Researcher: This site on an Enterobacterales tail fiber assembly protein mixes exposed aromatic and aliphatic side chains with polar and charged ones. A binder has to cover the greasy parts without stranding the polar groups, and ours is a 64-residue minibinder.

The target: MIYFYSKTTNAFYFGDSKESYILSGTWPDDAEEISLEVVQEFISTPPSGKCRQPDENGMPSWGDIPRPSDEQITDSNIITRNSLVSRANTEIAWRQDAVDREEATEADVTDLTAWKKYRIQLMRIDLSNPLWPEIPNQQ

The starting binder: RDPNALYVFQIIDREKYVLLALVALYPDGSEKAARIELPKPFDIDNEEQIEAHRELLLDVVDKQ

Backbone model:
Amino acid sequence: MIYFYSKTTNAFYFGDSKESYILSGTWPDDAEEISLEVVQEFISTPPSGKCRQPDENGMPSWGDIPRPSDEQITDSNIITRNSLVSRANTEIAWRQDAVDREEATEADVTDLTAWKKYRIQLMRIDLSNPLWPEIPNQQ
Amino acid sequence: RDPNALYVFQIIDREKYVLLALVALYPDGSEKAARIELPKPFDIDNEEQIEAHRELLLDVVDKQ
């Protein structure tokens, strides 16, 4: 896969979509092809307190975080919430099967109830200013 | 790939961009993540391109 980077937009552009960007008038004038290794570095988890921004050469670099936009905060919280919901679904599924087959222990039922409550709490958080529920304690 | 991790791939479709994200969740509550924000137009219904991005993000997560 081929990617381009624009310092003006601070964004990666998928090379296979270049024609679509041009037709829609959204291909940046300063887009330059970059190596997949650079893309891989700058789509990873940023170092603590850092975000991707252009350097003096117009290449991606790690710089100090500006105040994130409301949309960036919400995007990050959606990713976290959906990942935790997926964890909860995994913990519920086999315990529910055990209950349905009358093979559940008392611990299985207690944990099932806790994970179901946790999942409900996750679906009710305010994504713009979340109060994260405590993950159920499991041994 | 790590058999102890739960891998979660997500597509967040915004007005001006698509955000593709992969999270690996570990039993100890830790996580590793990768994400790529792509300006629109980007066709989220192109299964081959979505799979290619999922594999890119997986490779990045596994290297962390």
């Amino acid at each position: 896969m081929i990617y381009f980077y624009s310092k003006t937009t601070n964004a990666f552009y998928f090379g296979d979509s270049k024609e679509s960007y041009i037709l829609s008038g959204t291909w940046p004038d300063d887009a330059e092809e970059i190596s997949l290794e650079v893309v891989q570095e700058f789509i990873s988890t940023p170092p603590s307190g850092k975000c991707r921004q252009p350097d003096e050469n117009g290449m991606p670099s790690w710089g100090d975080i500006p105040r994130p936009s409301d949309e960036q905060i919400t995007d990050s919280n959606i990713i976290t919430r959906n990942s935790l919901v997926s964890r909860a679904n995994t913990e519920i599924a086999w315990r529910q099967d055990a209950v349905d087959r009358e093979e559940a222990t008392e611990a299985d039922v207690t944990d099932l109830t806790a994970w179901k409550k946790y999942r409900i709490q996750l679906m009710r958080i305010d994504l713009s200013n979340p109060l994260w529920p405590e993950i159920p304690n499991q041994q | 790939r790590d058999p102890n991790a739960l891998y979660v791939f997500q597509i967040i479709d915004r007005e001006k961009y698509v955000l593709l994200a992969l999270v690996a969740l570990y039993p100890d509550g830790s996580e590793k993540a990768a994400r790529i924000e792509l300006p629109k137009p980007f066709d989220i219904d192109n299964e081959e391109q979505i799979e290619a991005h999922r594999e890119l993000l997986l490779d990045v997560v596994d290297k962390q």

Modeller: None of these binders has been made or assayed, so structures and outcomes alike are predictions. The binder's first two strands lie against the target helix running through Glu71, Asp75, Ile79 and Ser83. Its third strand, the following loop and its helix meet the target's Tyr3, Phe14, Tyr21 and Ile43.

Researcher: Would Q10M/P41H count as affinity maturation?

Modeller: No, predicted affinity erodes sharply. The binder's first-strand Gln10 hydrogen-bonds to the target's Asn82, Ser83 and Ile79 backbone, while loop residue Pro41 rests against target Ser20, Tyr21 and Ser24. Methionine cannot replace those bonds, and histidine may loosen the loop, but the mutant has no reliable placement and either swap could be responsible.

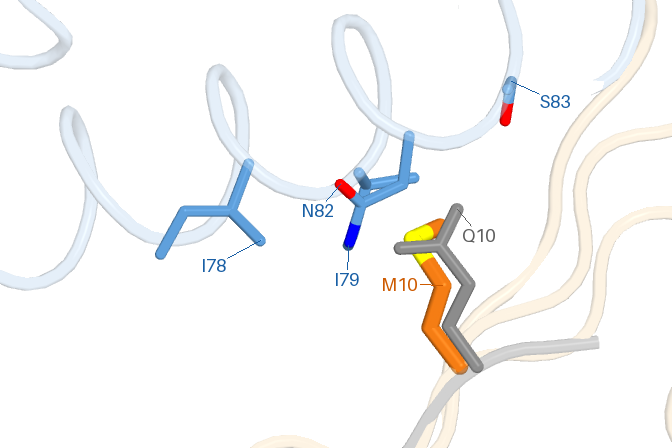
Q10M overlaid on the earlier pose near Ile79, Asn82 and Ser83, with the old side chain gray, the new one orange and target residues blue. In every panel, a dashed line is a polar contact in that particular model; the text counts only contacts that most of the models share.

Researcher: Is Y17N predicted to be the better binder?

Modeller: No, predicted far worse, with an uncertain binding mode. Tyr17, on the binder's second strand, lies against the target's Glu71 and hydrogen-bonds to it and Asp75. Asparagine is polar too, but probably lacks the ring's reach and surface.

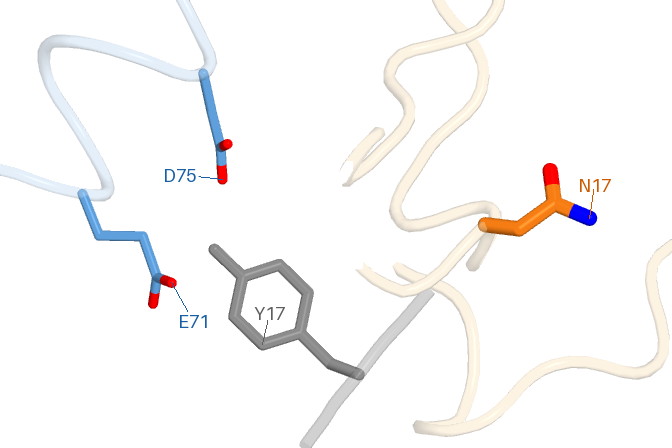
Y17N overlaid on the earlier pose, beside target Glu71 and Asp75.

Researcher: Tell me what A33M does to affinity.

Modeller: It leaves predicted affinity about unchanged. This third-strand position holds the target's Thr45 through its backbone, which methionine can do as well. A backbone-to-backbone bond appears there, without evident benefit.

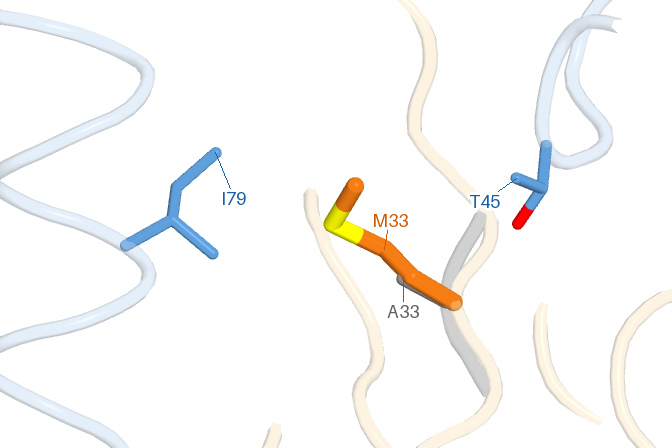
A33M with target Thr45 and Ile79.

Researcher: Does L6A/L19I mature affinity?

Modeller: No, computed affinity stays flat. On the first strand, alanine gives up Leu6's contact with the target's Ser86 and Arg87, while Ile19 on the second still meets target Asp75. The Leu6 contact appears dispensable, at least in this pairing.

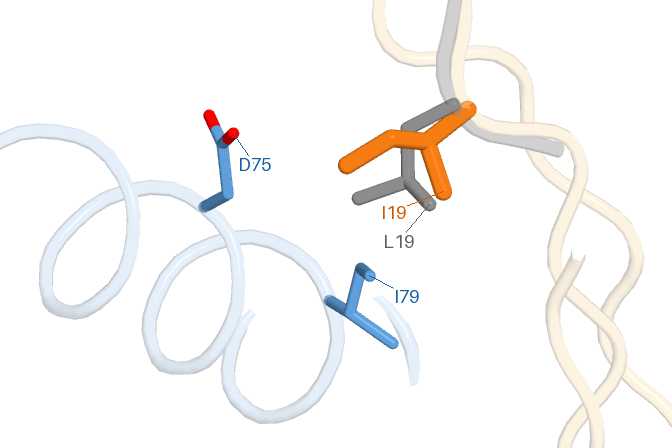
L19I with target Asp75 and Ile79.

Researcher: Is L56F the better binder?

Modeller: No, predicted comparable. Leu56, in the binder's helix, sits among the target's Met1, Tyr3, Leu36, Gln40 and Ile43. Phenylalanine also reaches target Val39, but the binder's Ala52 loses target Met1. This largely hydrophobic patch seems to accept bulk without rewarding it.

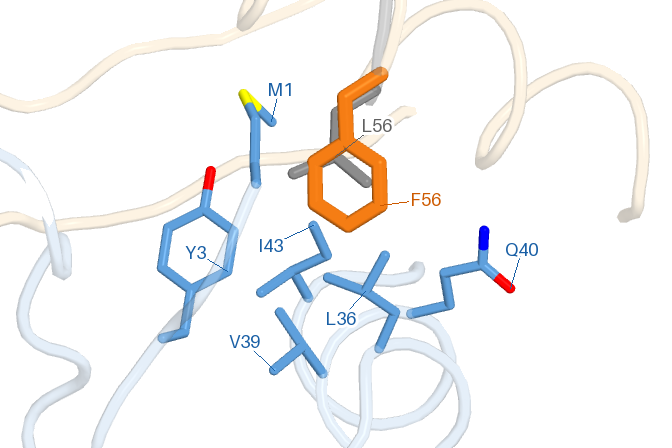
L56F among target Met1, Tyr3, Leu36, Val39, Gln40 and Ile43.

Researcher: What does Y17F/P27D do to affinity?

Modeller: The prediction hardly moves. Phe17 loses the hydrogen bonds but still lies against the target's Glu71, and Asp27, in a binder loop, forms a salt bridge with target Arg87. Set beside Y17N, this suggests the ring matters more than the hydroxyl, although the new bridge could mask a loss.

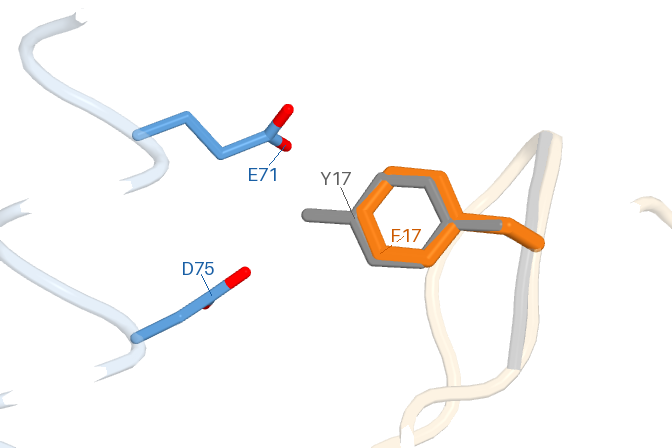
Y17F beside target Glu71 and Asp75.

Researcher: Would Q64E be a maturing swap?

Modeller: No, modelled affinity holds level. The binder's terminal glutamine only grazes the target's Ser44 and Thr45, and glutamate finds no lasting partner, so little seems at stake.

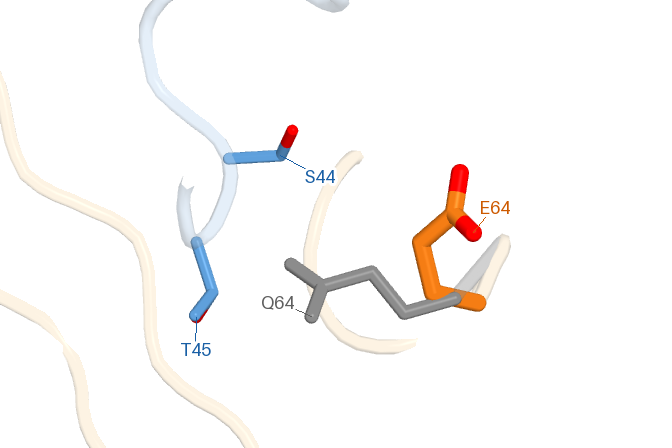
Q64E near target Ser44 and Thr45.

Researcher: Does V8T/P39F come out the better binder?

Modeller: No, predicted worse, and it cannot be placed with confidence. First-strand Val8 touches the target's Ser83 and Ser86. Third-strand Pro39 nestles against target Ala11 and Tyr13, its backbone bonded to target Tyr21. Phenylalanine may crowd that niche, or threonine's hydroxyl may be costly to bury; the pair cannot tell us which.

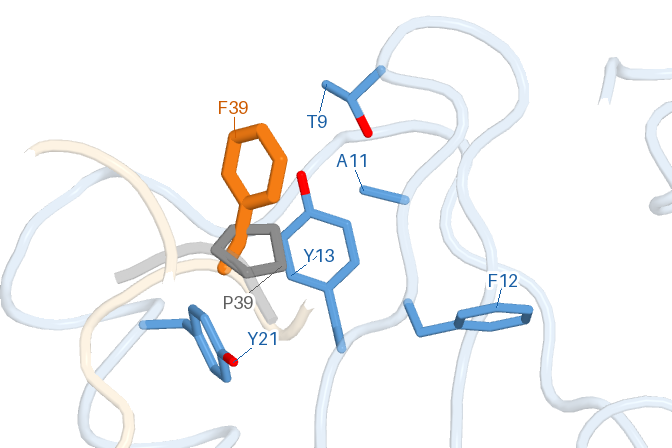
P39F with target Ala11, Phe12, Tyr13 and Tyr21.

Researcher: Tell me how L19F affects affinity.

Modeller: No real change is expected. The ring keeps leucine's contact with the target's Asp75 and extends to target Ile79. With isoleucine also accepted, the position looks tolerant of different hydrophobic shapes.

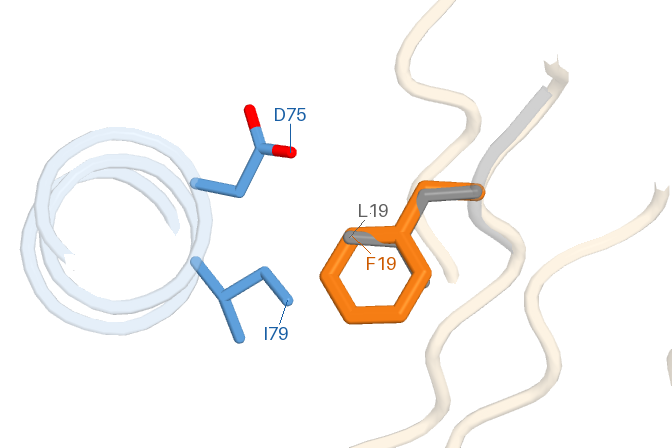
L19F against target Asp75 and Ile79.

Researcher: Is E37D affinity-maturing?

Modeller: No, predicted affinity is steady. Either acid on the third strand merely brushes the target's Phe12, so shortening it keeps the charge and alters little.

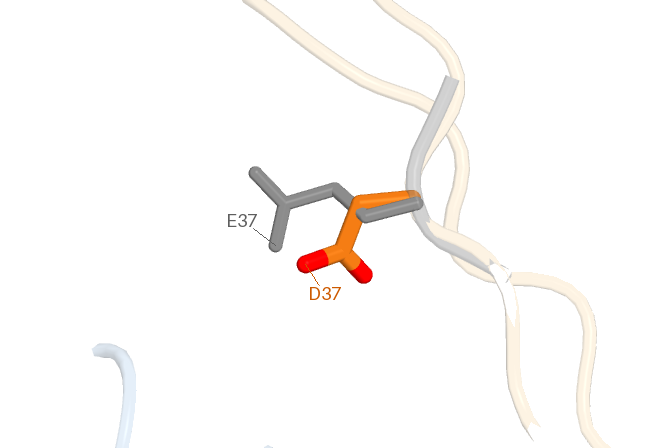
E37D, with no target residue near enough to draw.

Researcher: Should P41E/Q64Y bind better?

Modeller: No, predicted similar. Glu41 keeps proline's contacts with the target's Ser20, Tyr21 and Ser24, and Tyr64 settles against target Gln40, Glu41 and Ser44. The extra contact brings no net gain, and proline is evidently not essential in this loop.

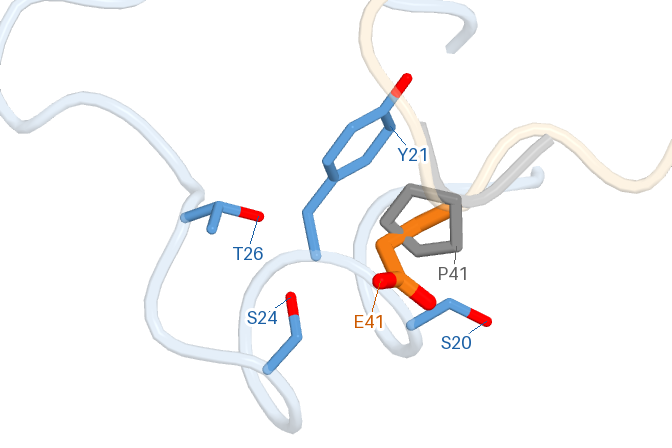
P41E with target Ser20, Tyr21, Ser24 and Thr26.

Researcher: What happens to affinity with R35Q/I36L?

Modeller: It is computed to stay about the same. On the third strand, Gln35 drops arginine's hydrogen bond to the target's Ser76 but keeps the backbone pairing with target Ile43. The binder's Leu36 covers target Tyr3, Phe12 and Ile43, as isoleucine does.

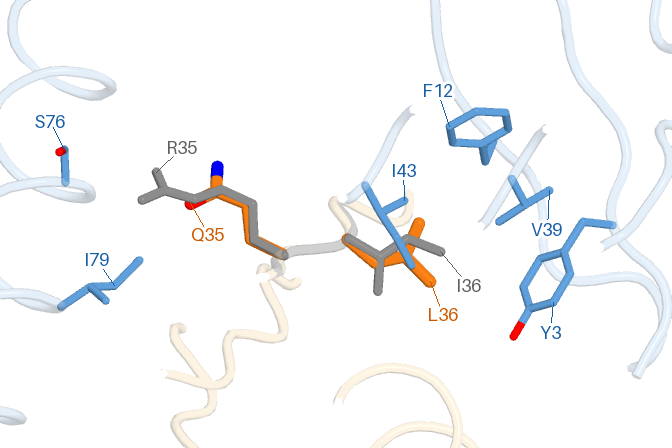
R35Q/I36L with target Tyr3, Phe12, Ile43 and Ser76.

Researcher: Would R35Y mature affinity?

Modeller: No, the prediction is flat again. The bond to the target's Ser76 goes and the backbone pairing with target Ile43 survives. Since very different side chains serve here, the backbone probably does the useful work.

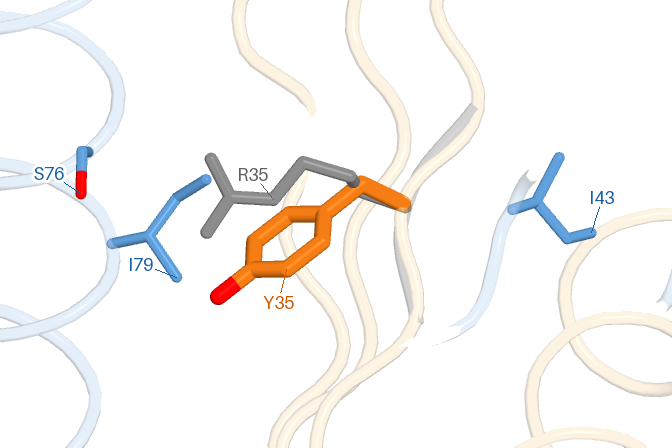
R35Y near target Ile43, Ser76 and Ile79.

Researcher: Is I36L/L56V the stronger binder?

Modeller: No, predicted on a par. The smaller Val56 retains only the target's Leu36 and Gln40, and the binder's Leu36 loses target Tyr3. New contacts may compensate, including a hydrogen bond from binder Asp59 to target Gln40. The starting sequence is still the best design so far.

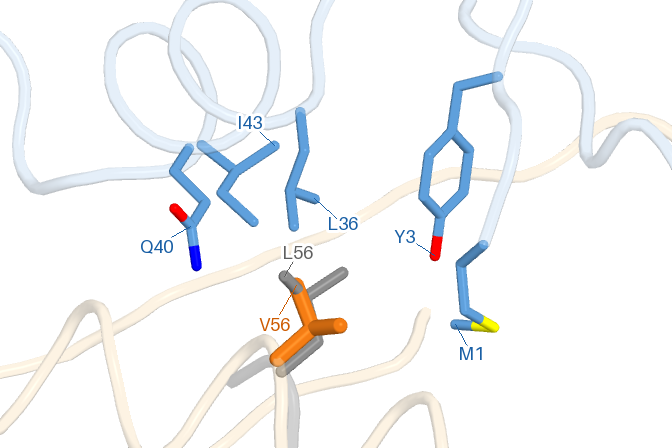
L56V with target Met1, Tyr3, Leu36, Gln40 and Ile43.

Researcher: Tell me what H53L does to affinity.

Modeller: It raises predicted affinity, and the mutant becomes the best design so far. His53, in the binder's helix, touches the target's Tyr3 and Phe14 and hydrogen-bonds to the tyrosine. Leucine keeps only Phe14, while binder Gln49 gains a bond to the backbone of target Asp16. A nonpolar side chain plausibly suits that aromatic surface and is cheaper to strip of water, though the contacts alone don't explain the gain.

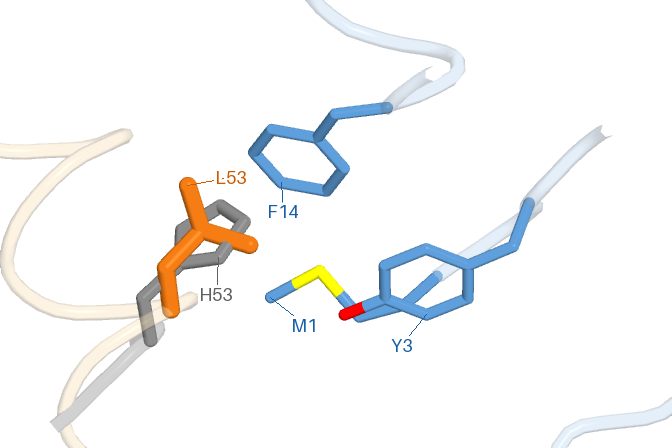
H53L with target Met1, Tyr3 and Phe14.

Researcher: With Leu53 in place, does Q49K/D59Q mature affinity further?

Modeller: No, expected affinity stays level. Both swaps are in the binder's helix. Lys49 still bonds to the target's Ser17 but loses target Phe14 and the Asp16 backbone bond, while Gln59 gains a hydrogen bond to target Gln40. These may cancel, and neither swap is kept.

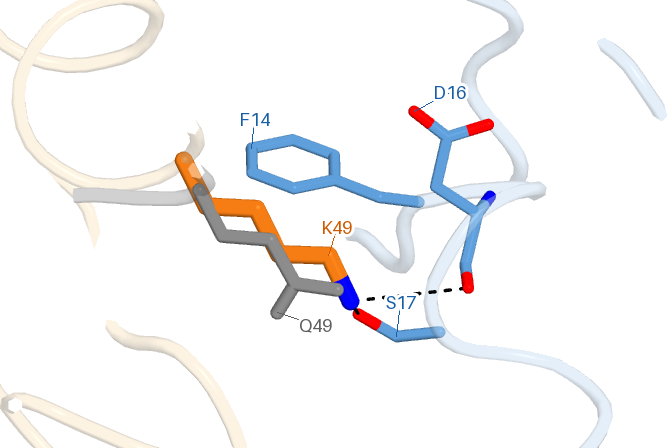
Q49K with target Phe14, Asp16 and Ser17.

Researcher: Is A33S/F42Y a better binder than the H53L design?

Modeller: Yes, predicted far better, so both swaps join Leu53 in the best design so far. Ser33 keeps the backbone bond to the target's Thr45. In the binder's loop, Phe42 rests on target Ser17, whereas Tyr42 only skims Ser17 and Tyr21. Farther off, binder Arg14 trades its salt bridge to target Glu71 for contact with Thr74 and Ile78, and binder Gln10 regains packing against target Asn82. The binder may seat differently, but the local contacts don't account for so large a gain, and neither swap can be credited alone.

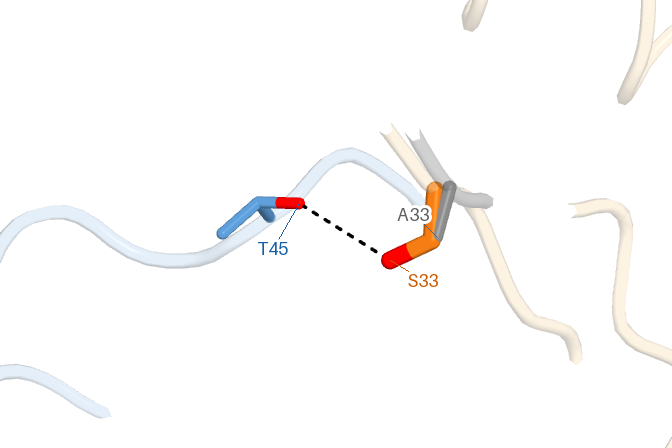
A33S beside target Thr45.

Researcher: And what does A21G/L38I do to that design's affinity?

Modeller: It lowers predicted affinity steeply. Glycine removes Ala21's contact with the target's Ile79 and may destabilize the binder's second strand. Third-strand Ile38 still touches target Phe14, as leucine does, but binder Arg14 loses target Thr74 and Ile78. The missing methyl is a plausible cause, though isoleucine's branching could also contribute.

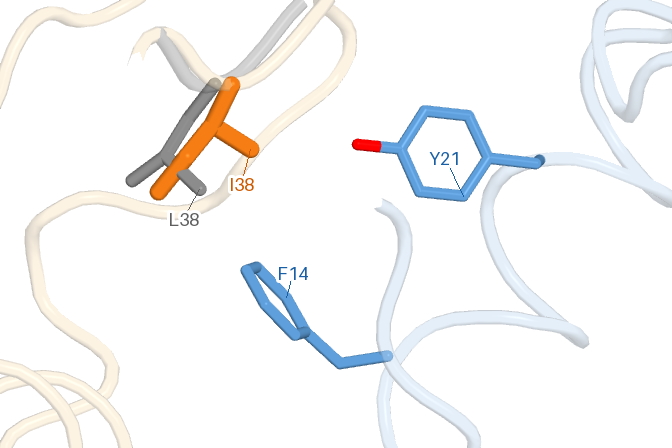
L38I with target Phe14 and Tyr21.

Researcher: Which design comes out best overall?

Modeller: The one carrying A33S/F42Y/H53L, predicted to bind far better than the start, with a confidently modelled interface.

Its sequence: RDPNALYVFQIIDREKYVLLALVALYPDGSEKSARIELPKPYDIDNEEQIEALRELLLDVVDKQ

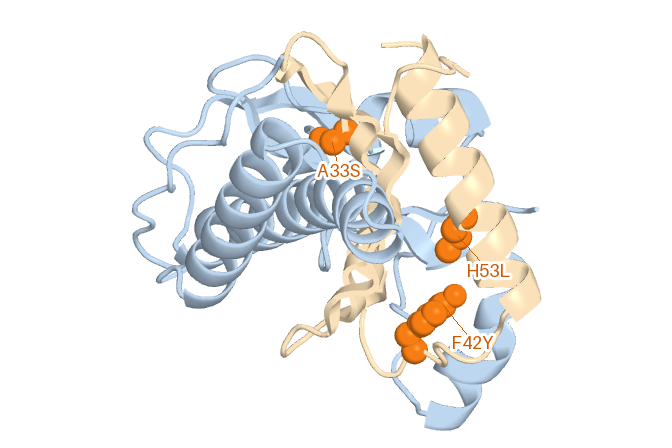
The final complex, with the target pale blue, the binder pale orange and the side chains changed from the start as orange spheres.

Researcher: So what does this target want from a binder?

Modeller: The predictions favor nonpolar cover for the target's Phe14, from binder Leu53, Leu38 and Ile36, along with Ser33 and Tyr42 as a pair. Along the target's long helix, they favor an aromatic ring at binder position 17, Gln10's hydrogen bonds, Ala21 against target Ile79 and Arg14 bridging to target Asp75. Binder positions 33 and 35 contribute backbone bonds, Pro39 fits against target Ala11 and Tyr13, and positions 19 and 56 accept varied hydrophobic side chains.

They argue against asparagine at binder position 17. Methionine at 10, phenylalanine at 39 and glycine at 21 also deserve caution, though each appears only alongside another swap. Simply adding contacts, with larger rings at 19, 56 or 64, brings no predicted gain.